The target is the transcriptional repressor PaaX-like central Cas2-like domain-containing protein from Candidatus Doudnabacteria.

Target sequence: MPKAAKWDGRWWAVLADIPVKDRVWADQFRVKVKTLGFYPLQRTVWFYPFDPRDEIDFVAEFYHVYRFVTVIRVDKLNENDRQTLQKYFRDQKII

Starting nanobody binder, numbered sequentially rather than by an antibody scheme: QVQLVETGGGLVQTGGSLRLSCKASGRTSSIFAMGWFRQAPGKERDFVAKIIWRSGRTTYADSVKGRFTISRDNASNMVYLLMNNLKPEDTAVYYCAAGVILRIGGYPPELYDYWGQGTQVTVSS

The two are predicted to dock like this:
């Protein structure tokens, strides 16, 4: 776990492709992910600058969608996405 | 509402061991993480250890790694802190804490929602 909120320049992405039959759970999961401060880069992909695995595991289990959710570490993004994410999280005072 | 009660503190000689216990009651199903903090006189509360309730994943402060072990018993809603090879600098009031509000970026005292009353640990030379 990184110490003292020093950002290492890398990103974490949450990928969730939840079946339509679980829509109620999926909507609740997405609301919680947004509340945790993630940026929705795409419809099923959310980004954060720090390790969210414990928190996402909890939320995904709580809303019964754990088996549809994957968390990955991202080394590099295209320039437009990188600028968008950096601006967003600097504006939120997270980085 | 979560209530936390610590027990197991006391006086011990340098090199000794103690086991602290924390009993959680109330709405325990909402607990995300349990932790131990300590506060020496005139200092702020310092993180000691945490355990993620569902996964059992543990994290320790550098100053206690290898000496302290946090563990849980889900059936009894108990969290334990086994403290071995105690040193005078471990002297403090130890607090059990429970976090139910999620935040990413670690677990400083501000993220824990419920606190016990504390139990004194004194390590003599």

All structures, and all verdicts on whether binding rises, falls or holds, are computed rather than measured.

Does changing the binder's I to P at position 104 and G to S at position 106 make it stick better? No, predicted binding is worse. Neither the start nor this CDR3 mutant can be placed reliably on the target, so contacts cannot explain the difference. The starting design remains the current lead.

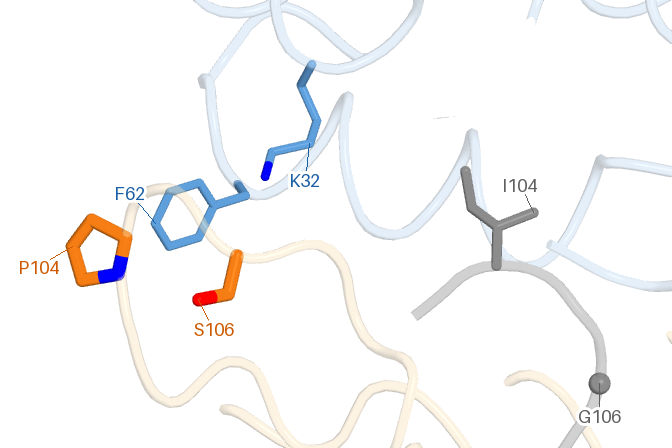
I to P at position 104 and G to S at position 106, with the old binder laid onto the new pose, old side chains gray, new ones orange, and target K32 and F62 blue. Each close-up shows one of several predicted models, with close polar atoms joined by dashes; the text counts only contacts that most of the models share.

Is binding better after I to M at position 104 and P to R at position 108? Better, yes, by prediction, and this mutant becomes the current lead. The binder now has a defined pose, with M104 against target L36, F38, Y48, P52 and E55, while R108 makes no lasting contact. Flexible methionine plausibly suits this largely hydrophobic pocket, but losing proline may also reshape CDR3, so neither substitution earns sole credit.

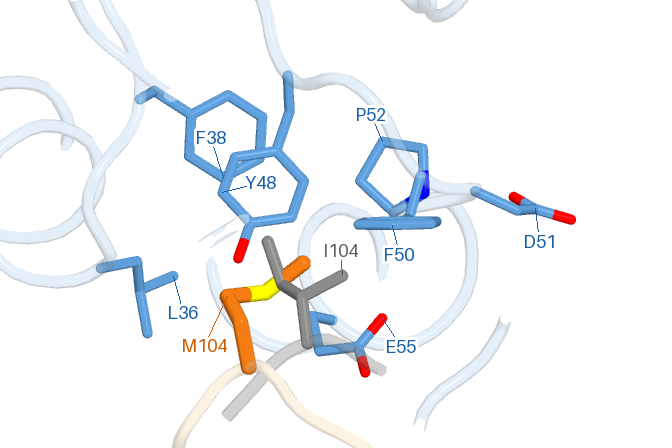
I to M at position 104, with target residues including L36, F38, Y48, P52 and E55.

Does the mutant with Y to F at position 107 bind more tightly than the current lead? No, computed binding is essentially unchanged, and the tyrosine stays. In CDR3, Y107 rests against target M1, whereas phenylalanine finds no steady partner. The hydroxyl and this contact with the target's N-terminus seem to contribute little.

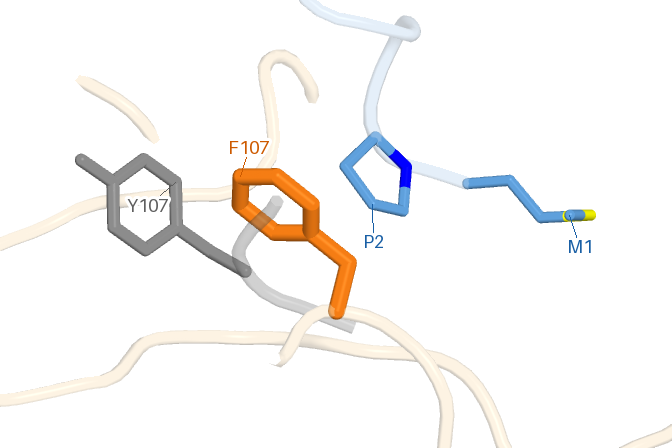
Y to F at position 107, with target M1 and P2.

Good or bad for binding: F to W at position 32 with Y to W at position 107? Neither, in the prediction, so the pair is not kept. In CDR1, F32 lies against target D54, E55 and F58, of which W32 keeps only F58. Binder residue 107 shifts from target M1 to P2, and binder R54 gains contact with target E61. The losses and gains may cancel.

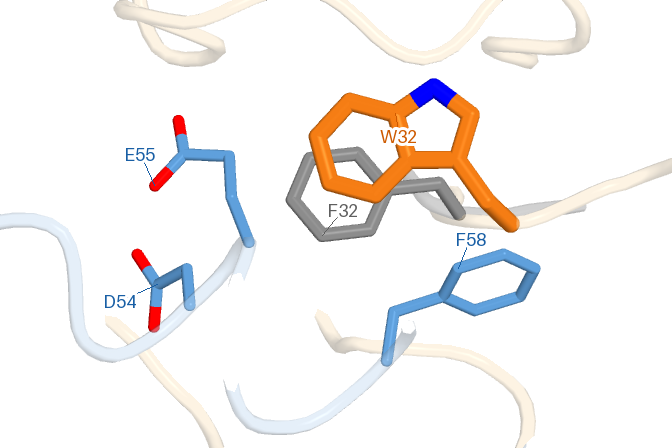
F to W at position 32, with target D54, E55 and F58.

Is L to V at position 102 a help, a hindrance, or neither? A help to predicted binding, and the mutant becomes the current lead. In CDR3, L102 touches target K32, L36 and E55. Valine keeps E55, nestles against target F58 and V59, and makes a backbone hydrogen bond to K32. Its shorter side chain probably lets the loop sit close enough to form that bond.

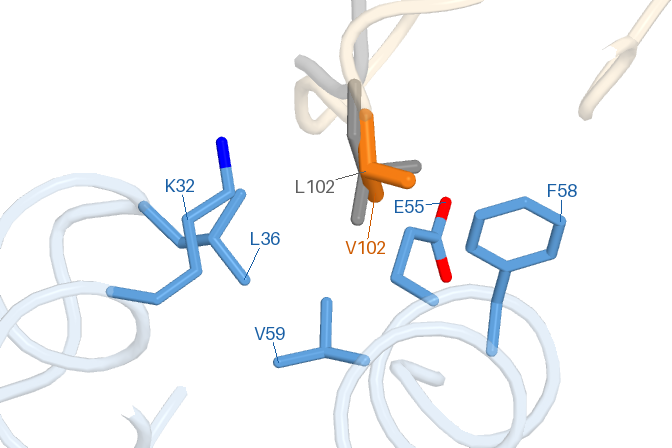
L to V at position 102, with target K32, L36, E55, F58 and V59.

What does Y to W at position 107 do to binding? It weakens modelled binding, and the current lead stands. Y107 now only grazes target A5, while tryptophan lies against target P2. That looks like a closer contact, so the contacts do not explain the loss.

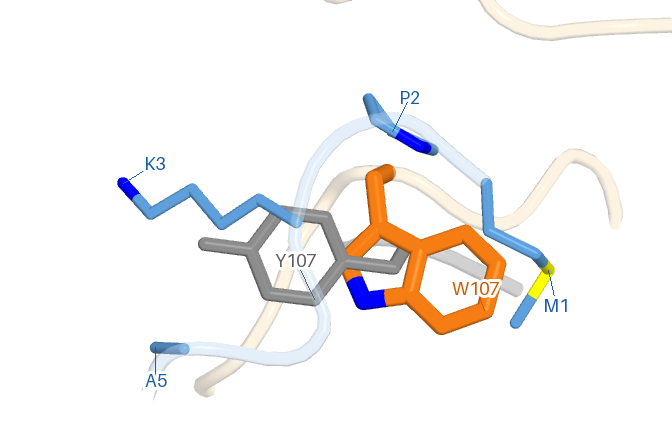
Y to W at position 107, with target M1, P2, K3 and A5.

Do F to L at position 32 and V to I at position 102 make the binder stick better? No, predicted binding is far worse, and both are discarded. In the current lead, F32 and V102 share target E55 and F58, but the mutant has no dependable pose. Removing a flat ring and enlarging the valine may spoil the fit to this helix, though the pair does not reveal which matters more.

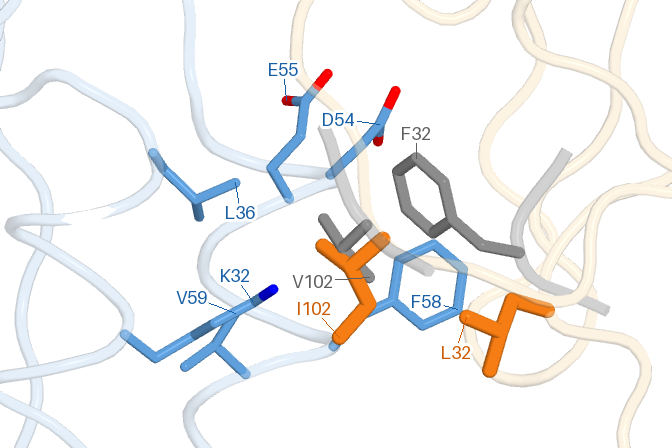
F to L at position 32 and V to I at position 102, with target K32, L36, D54, E55, F58 and V59.

Is binding better after S to D at position 30, or not? Not better; it is predicted to be unchanged, and serine stays. Either CDR1 residue merely brushes target F58, which suggests a peripheral position with room for a negative charge.

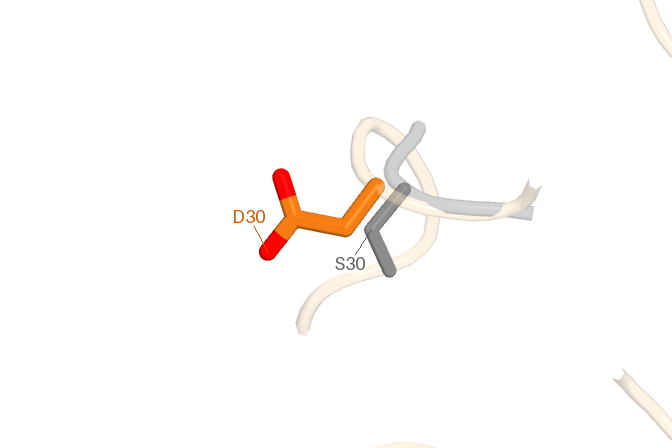
S to D at position 30, with no target residue near enough to be drawn.

Does the mutant with F to L at position 32 and Y to S at position 107 bind more tightly than the current lead? No; computed binding is much weaker, and the mutant is dropped. F32 covers target D54, E55 and F58 and Y107 skims target A5, whereas the mutant cannot be placed with confidence. Leucine at 32 has now featured in two large losses, making it the likelier culprit, although neither isolates it.

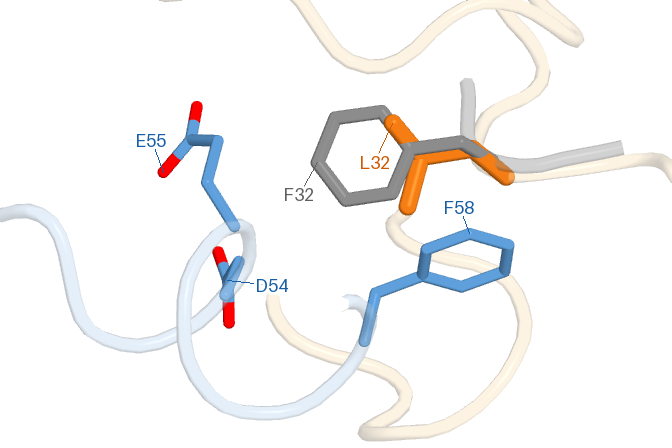
F to L at position 32, with target D54, E55 and F58.

Good or bad for binding: I to A at position 31 with R to W at position 57? Very bad, by prediction, so the current lead holds. Binder I31 only grazes target F58, while R57 in CDR2 forms a salt bridge with target D54, despite the like charge of target R53 nearby. The mutant has no reliable pose. Tryptophan cannot supply that salt bridge, a plausible cause, but shrinking I31 could also unsettle CDR1.

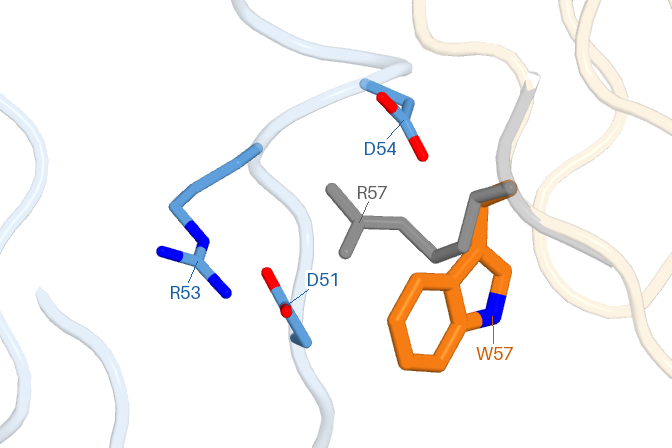
R to W at position 57, with the mutant laid onto the earlier pose beside target D51, R53 and D54.

What is the verdict on F to Y at position 32: help, hindrance, or neither? A hindrance to modelled binding, so phenylalanine stays. Tyrosine retains the contacts with target D54, E55 and F58 and adds a hydrogen bond to the E55 backbone, but binder framework residue F47 loses target P2. Accommodating the hydroxyl may shift the binder, costing more than the new bond returns.

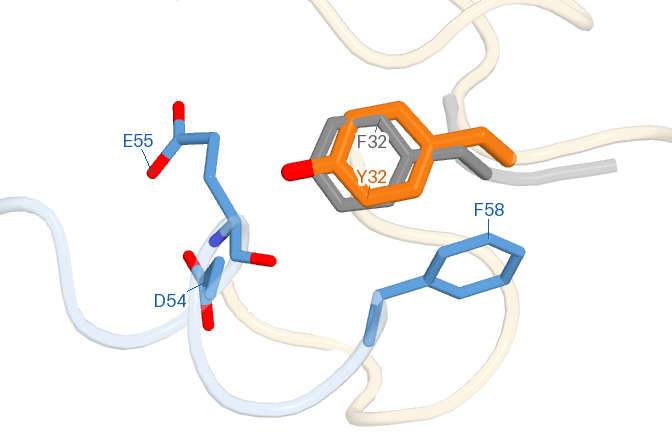
F to Y at position 32, with target D54, E55 and F58.

What do Y to W at position 107 and L to N at position 111 do to binding? They strengthen predicted binding, and both enter the current lead. Where Y107 hardly reaches target A5, W107 lies against both P2 and A5, and binder T59 also gains target P2. Residue 111 in CDR3 has no steady target contact before or after. Since the tryptophan alone is unfavorable in the same background, N111 seems to help indirectly, perhaps by changing how the loop presents the ring.

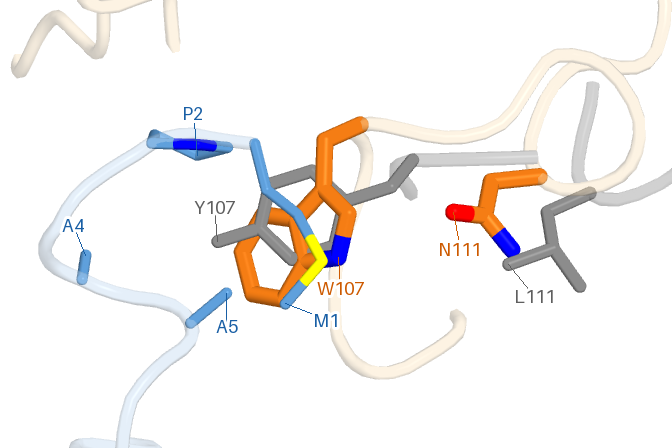
Y to W at position 107 and L to N at position 111, with target M1, P2, A4 and A5.

Does V to I at position 102 make the binder stick better? No, it is expected to bind worse, and valine stays. Isoleucine keeps target E55 and F58 but loses V59 and the backbone hydrogen bond to K32. Binder W107 gains target K3, while it, F47 and T59 all lose target P2. One extra carbon appears enough to disturb how the wider interface sits.

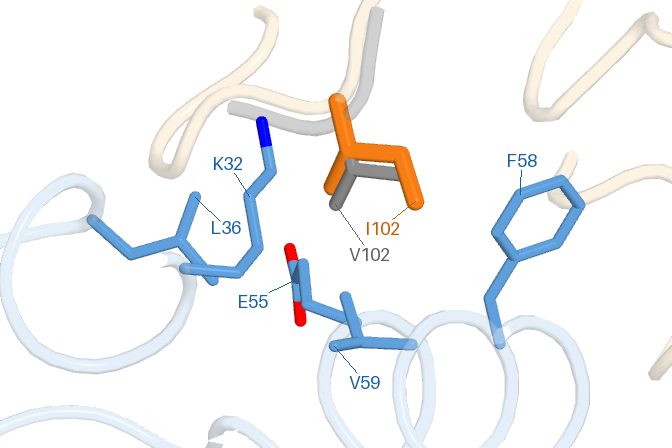
V to I at position 102, with target K32, L36, E55, F58 and V59.

Is binding better after V to L at position 102 and M to P at position 104? No, it is predicted to be far worse, and neither is kept. V102's bond to target K32 and M104's seat by target L36, F38 and Y48 give way to an uncertain pose. Leucine has already fared worse than valine here, and proline may compound the loss.

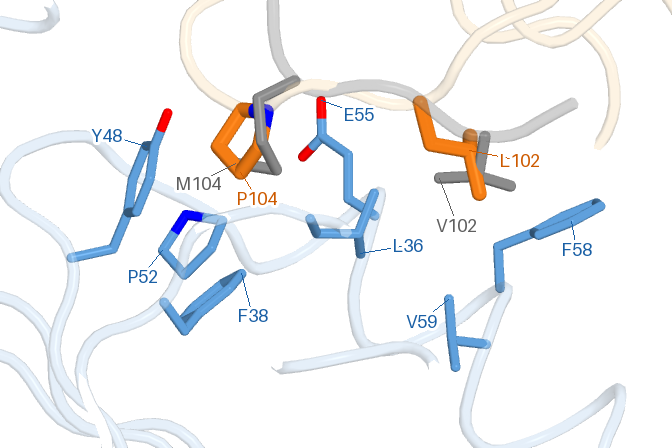
V to L at position 102 and M to P at position 104, with target L36, F38, Y48, P52, E55, F58 and V59.

Does the mutant with F to L at position 32 and V to Y at position 102 bind more tightly than the current lead? No; modelled binding is far weaker, and the current lead is unchanged. F32 and V102 both press on target E55 and F58, but their replacements yield no convincing pose. Tyrosine is probably too bulky where valine outperforms leucine and isoleucine, and L32 again shares the suspicion.

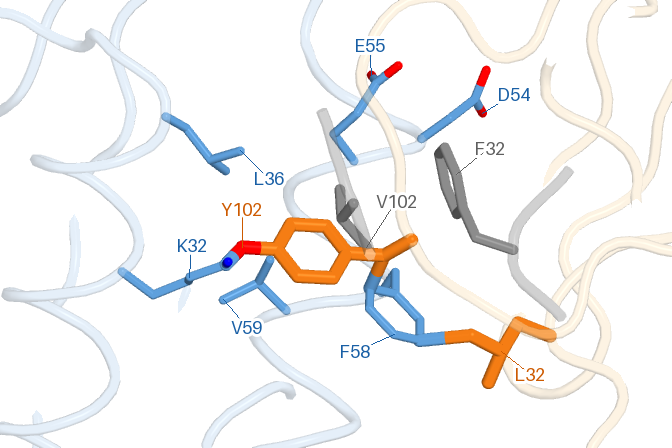
F to L at position 32 and V to Y at position 102, with target K32, L36, D54, E55, F58 and V59.

Good or bad for binding: I to F at position 52? Neither, as computed, so isoleucine stays. In CDR2, I52 touches target D54, and phenylalanine reaches E55 as well. Binder R54 also gains contact with target F58, and binder R57 a salt bridge with target D51. Why these additions bring no benefit is not evident from the contacts.

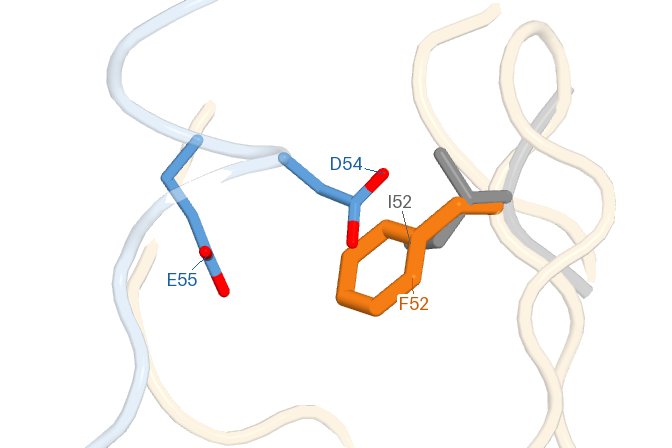
I to F at position 52, with target D54 and E55.

Would you call M to P at position 104 a help, a hindrance, or neither? A severe hindrance to predicted binding, and methionine stays. M104 sits among target L36, F38, Y48, P52 and E55, and proline alone is enough to leave the binder without a trustworthy pose. Its short ring likely cannot fill the pocket, and it also restricts the backbone.

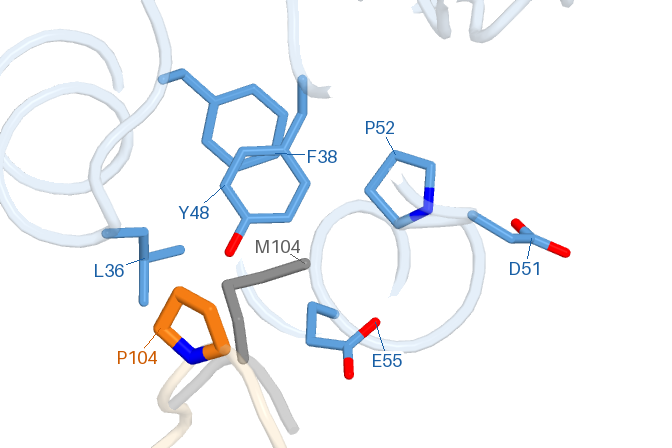
M to P at position 104, with target L36, F38, Y48, D51, P52 and E55.

What do F to R at position 32 and W to T at position 107 do to binding? They greatly weaken computed binding and are not kept. F32 meets target D54, E55 and F58 and W107 meets target P2 and A5, but without these rings no clear pose emerges. Arginine might seem to suit the acidic residues, yet any attraction apparently fails to offset the combined loss of packing.

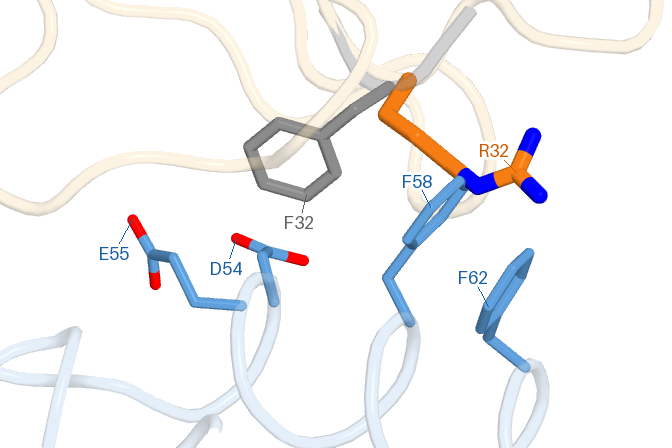
F to R at position 32, with the mutant laid onto the earlier pose beside target D54, E55, F58 and F62.

Do V to L at position 102 and W to V at position 107 make the binder stick better? No, predicted binding is much worse, and the current lead stands. L102 touches target K32, L36, E55 and F58 but lacks valine's backbone hydrogen bond and its contact with target V59. V107 only brushes target P2 and K3, where tryptophan covers P2 and A5, and binder T59 loses P2. Both substitutions may contribute.

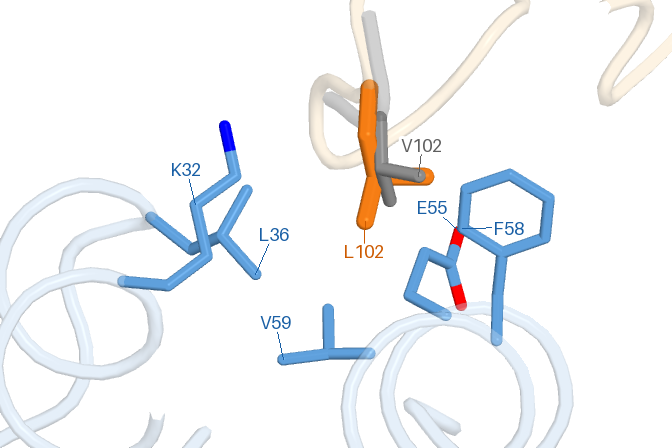
V to L at position 102, with target K32, L36, E55, F58 and V59.

The best design overall carries L to V at position 102, I to M at position 104, Y to W at position 107, P to R at position 108 and L to N at position 111. It is predicted to bind far better than the start, with a confidently modelled interface.

Final sequence: QVQLVETGGGLVQTGGSLRLSCKASGRTSSIFAMGWFRQAPGKERDFVAKIIWRSGRTTYADSVKGRFTISRDNASNMVYLLMNNLKPEDTAVYYCAAGVIVRMGGWRPENYDYWGQGTQVTVSS

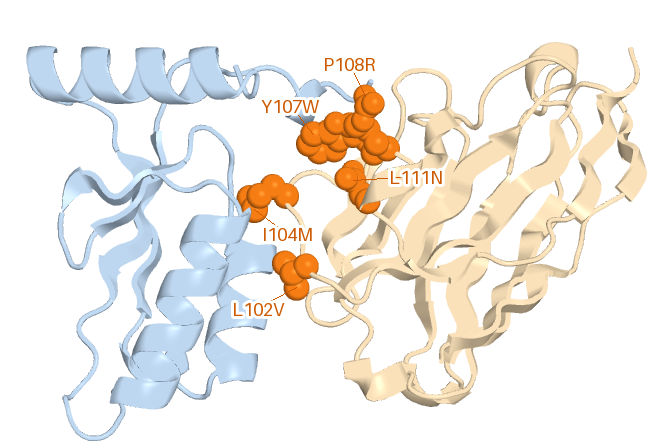
The whole final complex, with the target pale blue, the binder pale orange and side chains that differ from the start as orange spheres.

The predictions favor a binder with flexible, hydrophobic methionine at 104, in the pocket around target L36, F38 and Y48. Along the target helix bearing E55 and F58, they favor phenylalanine at 32 and compact valine at 102, which also makes a backbone hydrogen bond to target K32. Tryptophan at 107, when accompanied by N111, is preferred at the target's N-terminus, where it joins binder F47 and T59 around target P2. CDR2 supplies polar partners for the target's acids: S55 and R57 engage target D54, and R54 pairs with target E61, although none of the three is tested alone.

The predictions disfavor proline at 104, anything tried that is larger than valine at 102, and tyrosine at 32. They also go strongly against the paired substitutions that remove the ring at 32 or the charge at 57. Aspartate at 30 and phenylalanine at 52 are tolerated without gain, and extra contacts alone are a poor guide to better predicted binding.